# Fitting a nanobody to a ferritin-like helical surface

How can a binder grip a surface where small hydrophobic patches lie among polar and charged side chains? This was the problem posed by a ferritin-like diiron domain-containing protein from Synechococcus. Its helices presented leucine and methionine among glutamines and acidic residues, with a loop alongside. Covering nonpolar atoms generally favors association, but burying a polar group is costly unless it finds a partner.

The target sequence was: MTTTPNTEALAVASRPAQRRRPVPRALAADVLSHLQLHLQMELQASYDYFRLAVWFAERDLKGFAAFARQEALSEHQHACLVADHLIDRSQPVELATLQPNTDTWDSVEAATKFVFDNEVAVTASAQQIYSMAERAGDYITSVFLDGILQQQTDSEAQAAYMMSRVRLAGEDAAALLLIDQELSRGEDDRPRLAKDGDS

The starting binder, a nanobody (VHH) of 119 residues, was: EVQLLESGGGLVQPGGSLRLSCAASGRLTDNAILAWFRQAPGKERELVSEISHRGSTNYADSVKGRFTISRDNSKNTLYLQMNSLKPEDTAVYYCNAYMLDGSRLVDYWGQGTLVTVSS

Folding the sequences together gives this model.
Amino acid sequence: MTTTPNTEALAVASRPAQRRRPVPRALAADVLSHLQLHLQMELQASYDYFRLAVWFAERDLKGFAAFARQEALSEHQHACLVADHLIDRSQPVELATLQPNTDTWDSVEAATKFVFDNEVAVTASAQQIYSMAERAGDYITSVFLDGILQQQTDSEAQAAYMMSRVRLAGEDAAALLLIDQELSRGEDDRPRLAKDGDS
Amino acid sequence: EVQLLESGGGLVQPGGSLRLSCAASGRLTDNAILAWFRQAPGKERELVSEISHRGSTNYADSVKGRFTISRDNSKNTLYLQMNSLKPEDTAVYYCNAYMLDGSRLVDYWGQGTLVTVSS
């Protein structure tokens, strides 16, 4: 059972003034509208990676399927972070239709390139909004986006590593199954110079 | 694919008014941000105004109070009402849709329509 207000309490909360909490400074209109699009992008990416996980599972590549499922969860978490930022700033959260991905990837390499390209696009969108926030003097949004951008550095690097590994395997099924087995065991992570715990 | 077609440009005296239209066809998504940009000779293309699907608007400082952006979602048409025109408003005006196409945020552009404000 949640502590969510009942229906009558919600109706009372919509009455003006007496139920309104103090609000933070409003977002600039361009920052707001582009954050809404970015939220939609993150939700769409999560849905796309879910489709990709299904595509891998249908081809008996269960390690790659697990990787894609984890990416789907990660993009959903990013969507949650963007939505929470909007809610905390007393802004509307606008949701639009998600489109099922109907792509057919021609190869495991094409599928991994799809992931890498998506991560690059997410980074580019966040960078654009960062620039808008800086121009507006909206430091709170800039600090929020610093976290997203730092995560995108790791996401792009991991996607690039995966694409590189798959490209080395080429059309060699044994090599692809080896990578798949490593993914099933959680053993196929990009090399890092910094030890665990430094990050 | 989205196609955008502008109309309504022309020659007008300072202080005059024009209304630009942009008809969109193809797959315009629910959450597309529609916009007008302009490019004066020798300058970079700049945002004039944008409008979200739900009608939230943003204007360049140089046009606030003089220009009004609107959209008719039933006709997939974007408008720009330009009042109190100045010579510095002379430019090619481009319709733009910024939207998620598949997994990528992309810009779609119209061909542009010329607005000349001659003193």

All structures and binding outcomes here were computed, and none was measured in the laboratory. Residues are numbered sequentially along each chain, not by an antibody scheme. Every substitution was made in the binder, and each design was compared with its parent sequence, the best one up to that point.

## The helical face and its neighboring loop

The first design changed Leu100 to Asn in CDR3, where the leucine rested against target Gln40, Met41 and Gln44. The predicted interaction was weakened. Asn100 hydrogen-bonded to the backbone of target Leu37 and kept Gln40, while binder Ser103 reached target Ala45. These contacts apparently did not repay the lost packing on Met41 and Gln44.

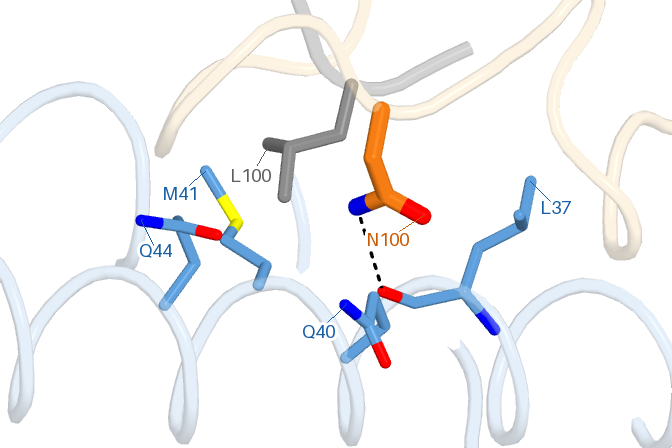
Leu100 to Asn, with the old side chain in gray, the new one in orange, and target Leu37, Gln40, Met41 and Gln44 in blue. The close-ups each come from a single predicted structure, whose polar contacts are dashed; a bond that most other predictions lack is treated as absent in the text.

In CDR1, Asn31 lay against target Leu37 and Ala96. With Asn31 to Leu, modelled binding was stronger than in the parent. Leu31 kept both neighbors and added target Gln36, Gln40 and Glu94, spanning helix and loop. Even polar side chains have nonpolar stems, which leucine could probably cover more cheaply than asparagine. This design became the parent.

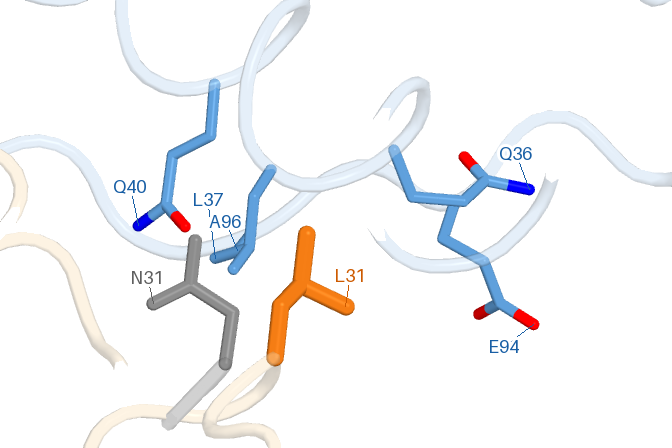
Asn31 to Leu beside target Gln36, Leu37, Gln40, Glu94 and Ala96.

The next design changed that same helix-to-loop bridge, Leu31, to His. Binding was expected to weaken greatly. His31 made hydrogen bonds to target Gln40 and Glu94 but lost Gln36, and binder Arg104 lost its packing on target Asn118. The new hydrogen bonds seemed a poor exchange for leucine's nonpolar fit, so Leu31 stayed.

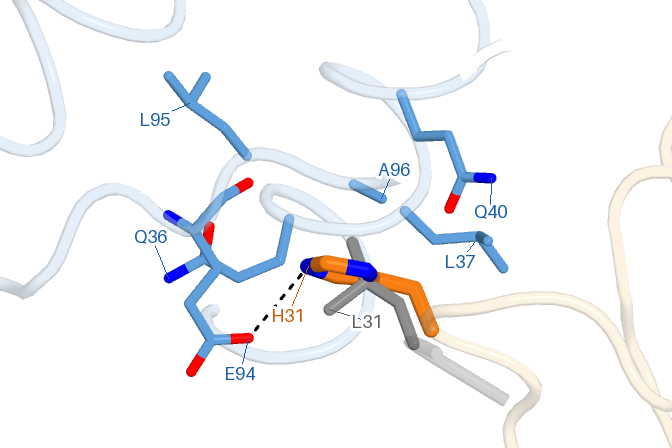
Leu31 to His among target Gln36, Leu37, Gln40, Glu94, Leu95 and Ala96.

## Contacts made by CDR2 and CDR3

One design combined Arg54 to Glu with Leu105 to Phe. In CDR2, Arg54 formed a salt bridge with target Glu94; in CDR3, Leu105 covered target Leu37 and Met41. The binder was impaired in predicted binding. Glu54 put a negative charge near Glu94, while Phe105 kept the leucine's partners and extended to target Ser125. This design alone could not distinguish charge repulsion from excess bulk.

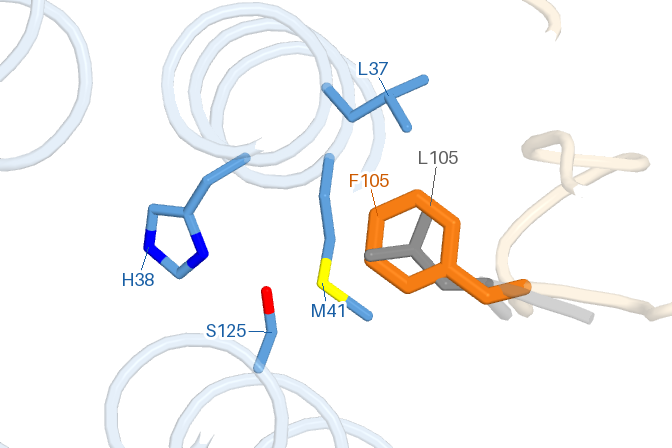
Leu105 to Phe near target Leu37, His38, Met41 and Ser125.

Arg104 in CDR3 lay along target Asp117, Asn118 and Ala121, donating a hydrogen bond to Asn118. In the Arg104 to Gly variant, the computed interaction was weakened. Glycine gave up that patch and only grazed target Met41. The loss of reach was a likely cause, although glycine may also have loosened the loop.

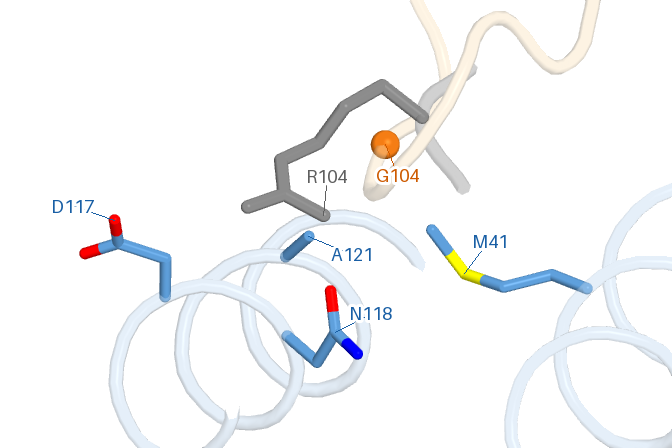
Arg104 to Gly with target Met41, Asp117, Asn118 and Ala121.

Arg54 to Lys exchanged the salt-bridge partner of target Glu94 for another basic residue. Predicted binding was about as strong as in the parent. Lysine kept both the packing and the salt bridge, which suggested that it could stand in for arginine, although binder Arg104 lost its packing on target Asn118. The parent was retained.

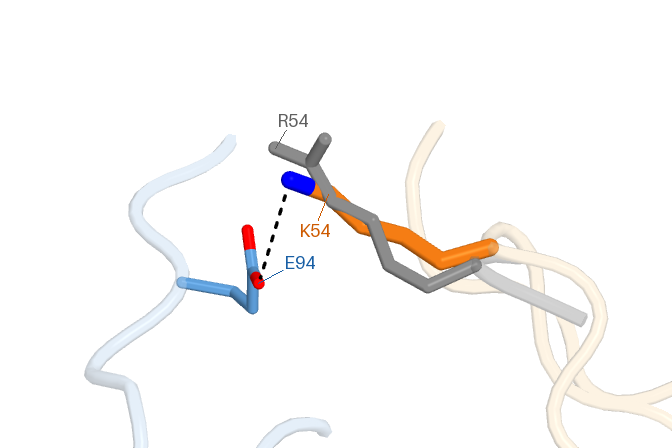
Arg54 to Lys next to target Glu94.

Leu100 to Phe was then paired with Arg104 to Gln, altering the residue on target Gln40, Met41 and Gln44 and the one on Asp117, Asn118 and Ala121. Binding was expected to weaken sharply. Phe100 kept the leucine's neighbors, whereas Gln104 merely brushed Asn118. The lost arginine contacts echoed the glycine result, but a poorly fitting aromatic ring could also have contributed.

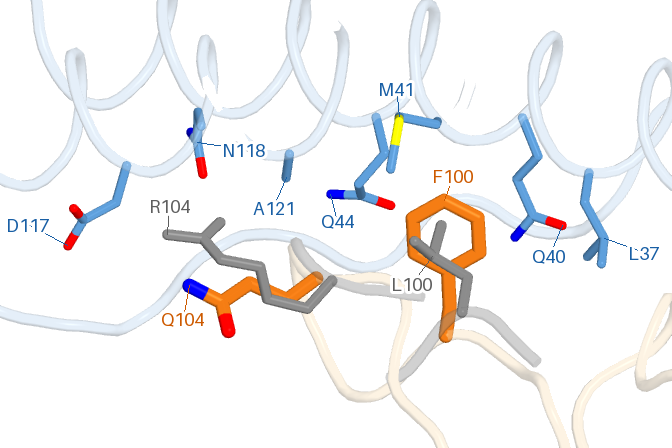
Leu100 to Phe and Arg104 to Gln with target Leu37, Gln40, Met41, Gln44, Asp117, Asn118 and Ala121.

## The margins of the interface

Met99 in CDR3 made only glancing contact with target Leu37. Carrying Met99 to Phe, the binder was essentially unchanged in modelled binding. The ring came no more into play than methionine had, and binder Arg104 lost contact with target Asp117. Extra hydrophobic bulk probably offered little so far toward the edge, and it was not kept.

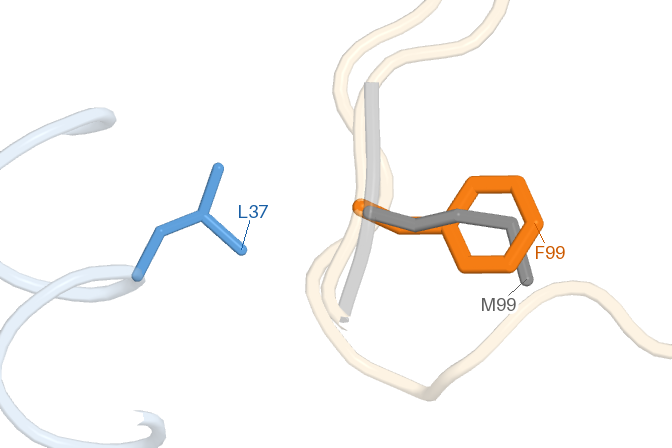
Met99 to Phe near target Leu37.

Asn58 in CDR2 only skimmed target Asp30 in the parent. In the Asn58 to Ser variant, the predicted interaction was strengthened. Serine skimmed the same residue, so the contacts did not explain the gain. Ser58 joined Leu31 in the parent sequence.

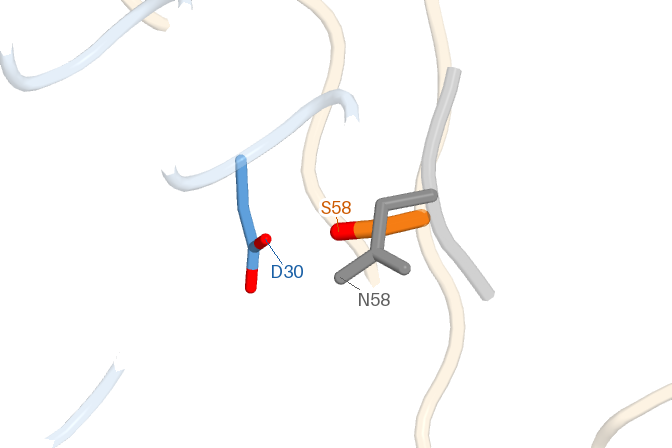
Asn58 to Ser near target Asp30.

## The patch at target Leu37 and Met41

Leu105 to Phe was now made alone, replacing the leucine that covered target Leu37 and Met41. Computed binding was far weaker than in the parent. Phe105 again kept both contacts and reached target Ser125. Touching more of the target was therefore no guarantee of a better fit; the rigid ring was probably too large for this space.

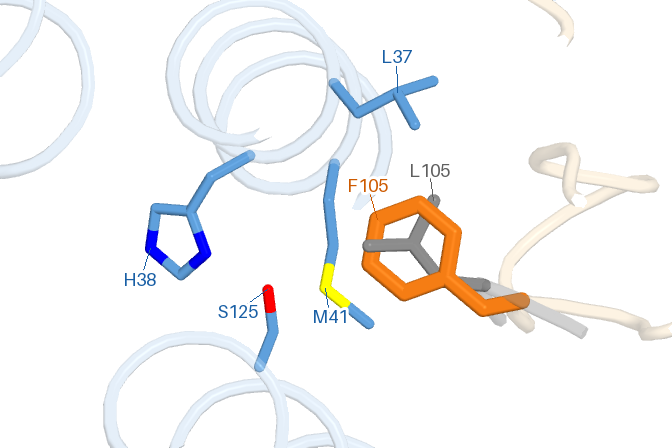
Leu105 to Phe with target Leu37, His38, Met41 and Ser125.

With Leu105 to Pro at the same patch, binding was expected to remain about the same. Proline kept only target Met41, and the surrounding contacts shifted. Binder Leu100 gained target Leu37 but lost Gln44, binder Ser103 reached target Gln44 and Ala45, and binder Ile33 lost Leu37. Repacking apparently compensated for the smaller residue, but without an advantage, so Leu105 remained.

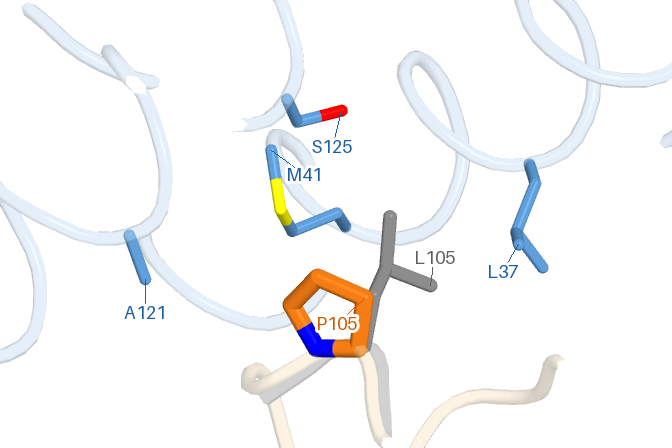
Leu105 to Pro with target Leu37, Met41, Ala121 and Ser125.

## Around the target's loop

His53 in CDR2 leaned on target Glu94. Carrying His53 to Arg, the binder was roughly unchanged in predicted binding. Despite its complementary charge, Arg53 found no stable partner. Binder Arg104 gained target Ala121, while binder Arg54 lost target Pro92. The histidine contact seemed dispensable, though the substitution was not adopted.

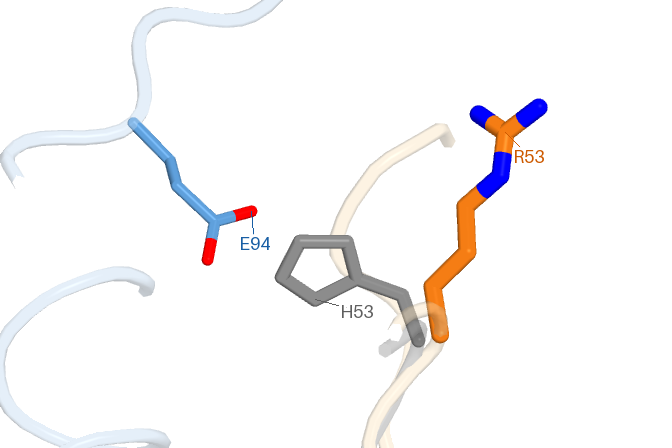
His53 to Arg near target Glu94.

Arg54 to Glu was next made alone, replacing a residue that touched target Pro92 and was salt-bridged to Glu94. The modelled interaction was largely preserved, and the parent stood. Glu54 made no lasting target contact, perhaps escaping repulsion by facing solvent. The salt bridge thus appeared to contribute little, making Phe105 the likelier culprit in their earlier pairing.

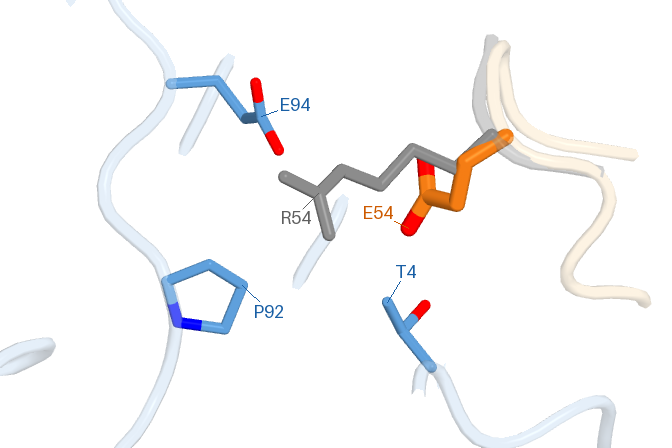
Arg54 to Glu with target Thr4, Pro92 and Glu94.

Another design joined Asp30 to Val with Leu105 to Phe. Binder Asp30 in CDR1 touched target Ala96, and Leu105 covered target Leu37 and Met41. Predicted binding was much weaker than in the parent. Val30 had no stable contact, Phe105 again reached target Ser125, binder Leu31 lost target Leu37, and binder Arg104 gained target Ala121. Since Phe105 alone had been similarly damaging, valine's effect remained unknown.

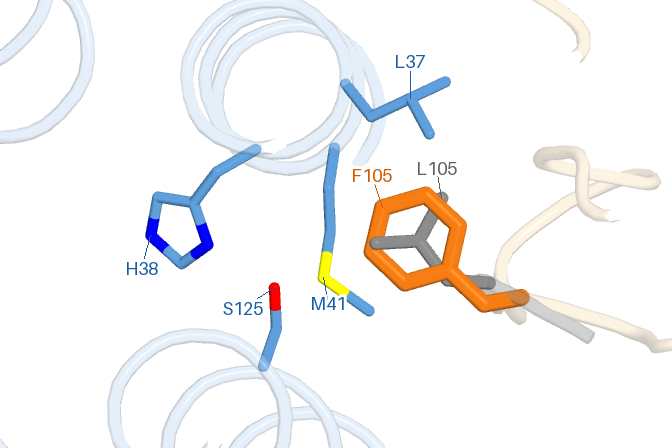
Leu105 to Phe beside target Leu37, His38, Met41 and Ser125.

Leu31 to Gln was combined with Arg54 to Tyr. The leucine spanned target Gln36, Leu37, Gln40, Glu94 and Ala96, while the arginine met Pro92 and Glu94. Binding was expected to weaken. Gln31 retained only Gln40 and Ala96, and Tyr54 lay against Glu94 without a salt bridge. Given the tolerance already seen at position 54, losing the leucine was the more probable cause, though it was not isolated.

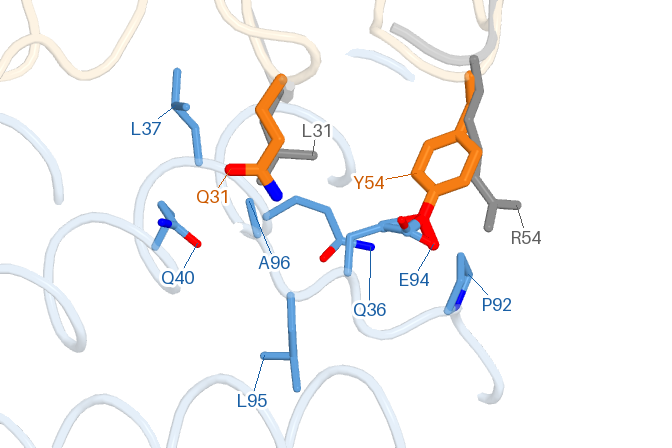
Leu31 to Gln and Arg54 to Tyr with target Gln36, Leu37, Gln40, Pro92, Glu94, Leu95 and Ala96.

## The rim and center of the helical face

Ser56 to Asp in CDR2 was paired with Met99 to Gln in CDR3. The old residues only grazed target Ala29 and Leu37, respectively. The binder was improved in predicted binding. Asp56 lightly touched Ala29 and Leu32, Gln99 still grazed Leu37, and binder Arg104 gained target Ala121. Polar side chains may have suited these marginal positions, but the contacts offered little explanation and neither substitution could be credited alone. Both entered the parent sequence.

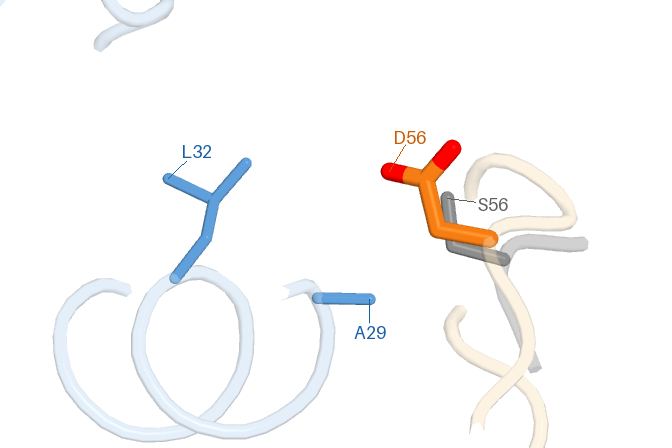
Ser56 to Asp near target Ala29 and Leu32.

Leu100 to Glu placed a charge where leucine rested on target Gln40, Met41 and Gln44. The predicted interaction was greatly weakened. The complex could not be placed with confidence, so no new contacts could be assigned. Burying a carboxylate against methionine was plausibly costly, in keeping with the milder loss seen with asparagine.

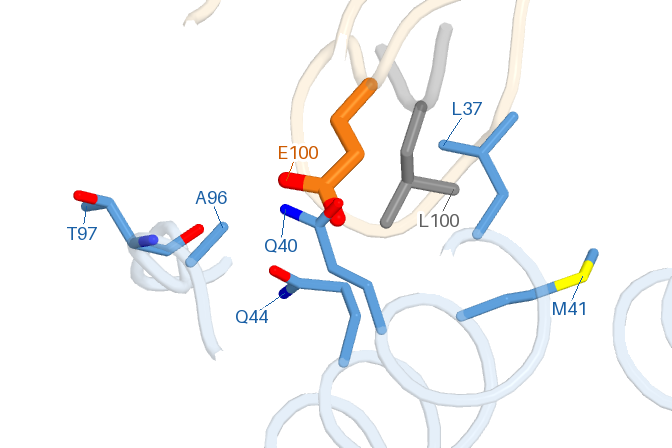
Leu100 to Glu, laid onto the earlier design's pose, with target Leu37, Gln40, Met41, Gln44, Ala96 and Thr97.

## What the target asked of a binder

The best design carried Asn31 to Leu, Ser56 to Asp, Asn58 to Ser and Met99 to Gln. Its interface was modelled with confidence, and its predicted binding was far better than at the start.

Its sequence was: EVQLLESGGGLVQPGGSLRLSCAASGRLTDLAILAWFRQAPGKERELVSEISHRGDTSYADSVKGRFTISRDNSKNTLYLQMNSLKPEDTAVYYCNAYQLDGSRLVDYWGQGTLVTVSS

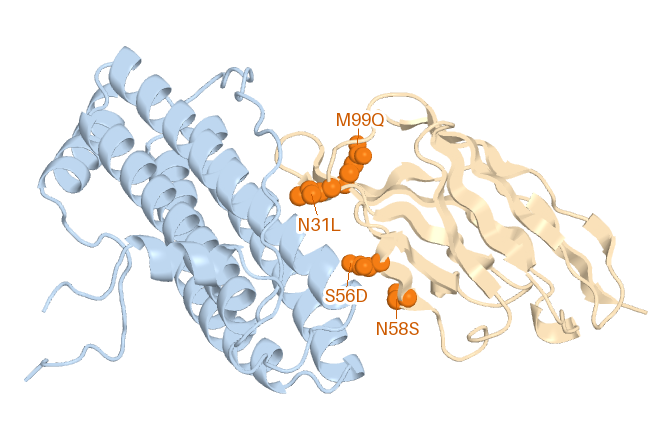
The final complex, with the target in pale blue, the binder in pale orange and the side chains that differ from the start as orange spheres.

The predictions favored medium-sized aliphatic side chains at the heart of the binder's interface: Leu31 between the target's helix and loop, Leu100 on target Gln40, Met41 and Gln44, and Leu105 on target Leu37 and Met41, where proline was also tolerated. They favored the long, hydrogen-bonding Arg104 against target Asp117, Asn118 and Ala121. Binder Ile33 and Tyr98 also covered target His34 and Leu37, with hydrogen bonds from Tyr98 to target Gln128 and from binder Glu50 to His34, but these positions were never varied.

At the binder's rim, the predictions favored Ser58 and the combination of Asp56 with Gln99, while positions 53 and 54 tolerated changes in charge. They argued against polar replacements for Leu31 or Leu100, even ones that made hydrogen bonds, against stripping away the Arg104 side chain, and against phenylalanine at position 105.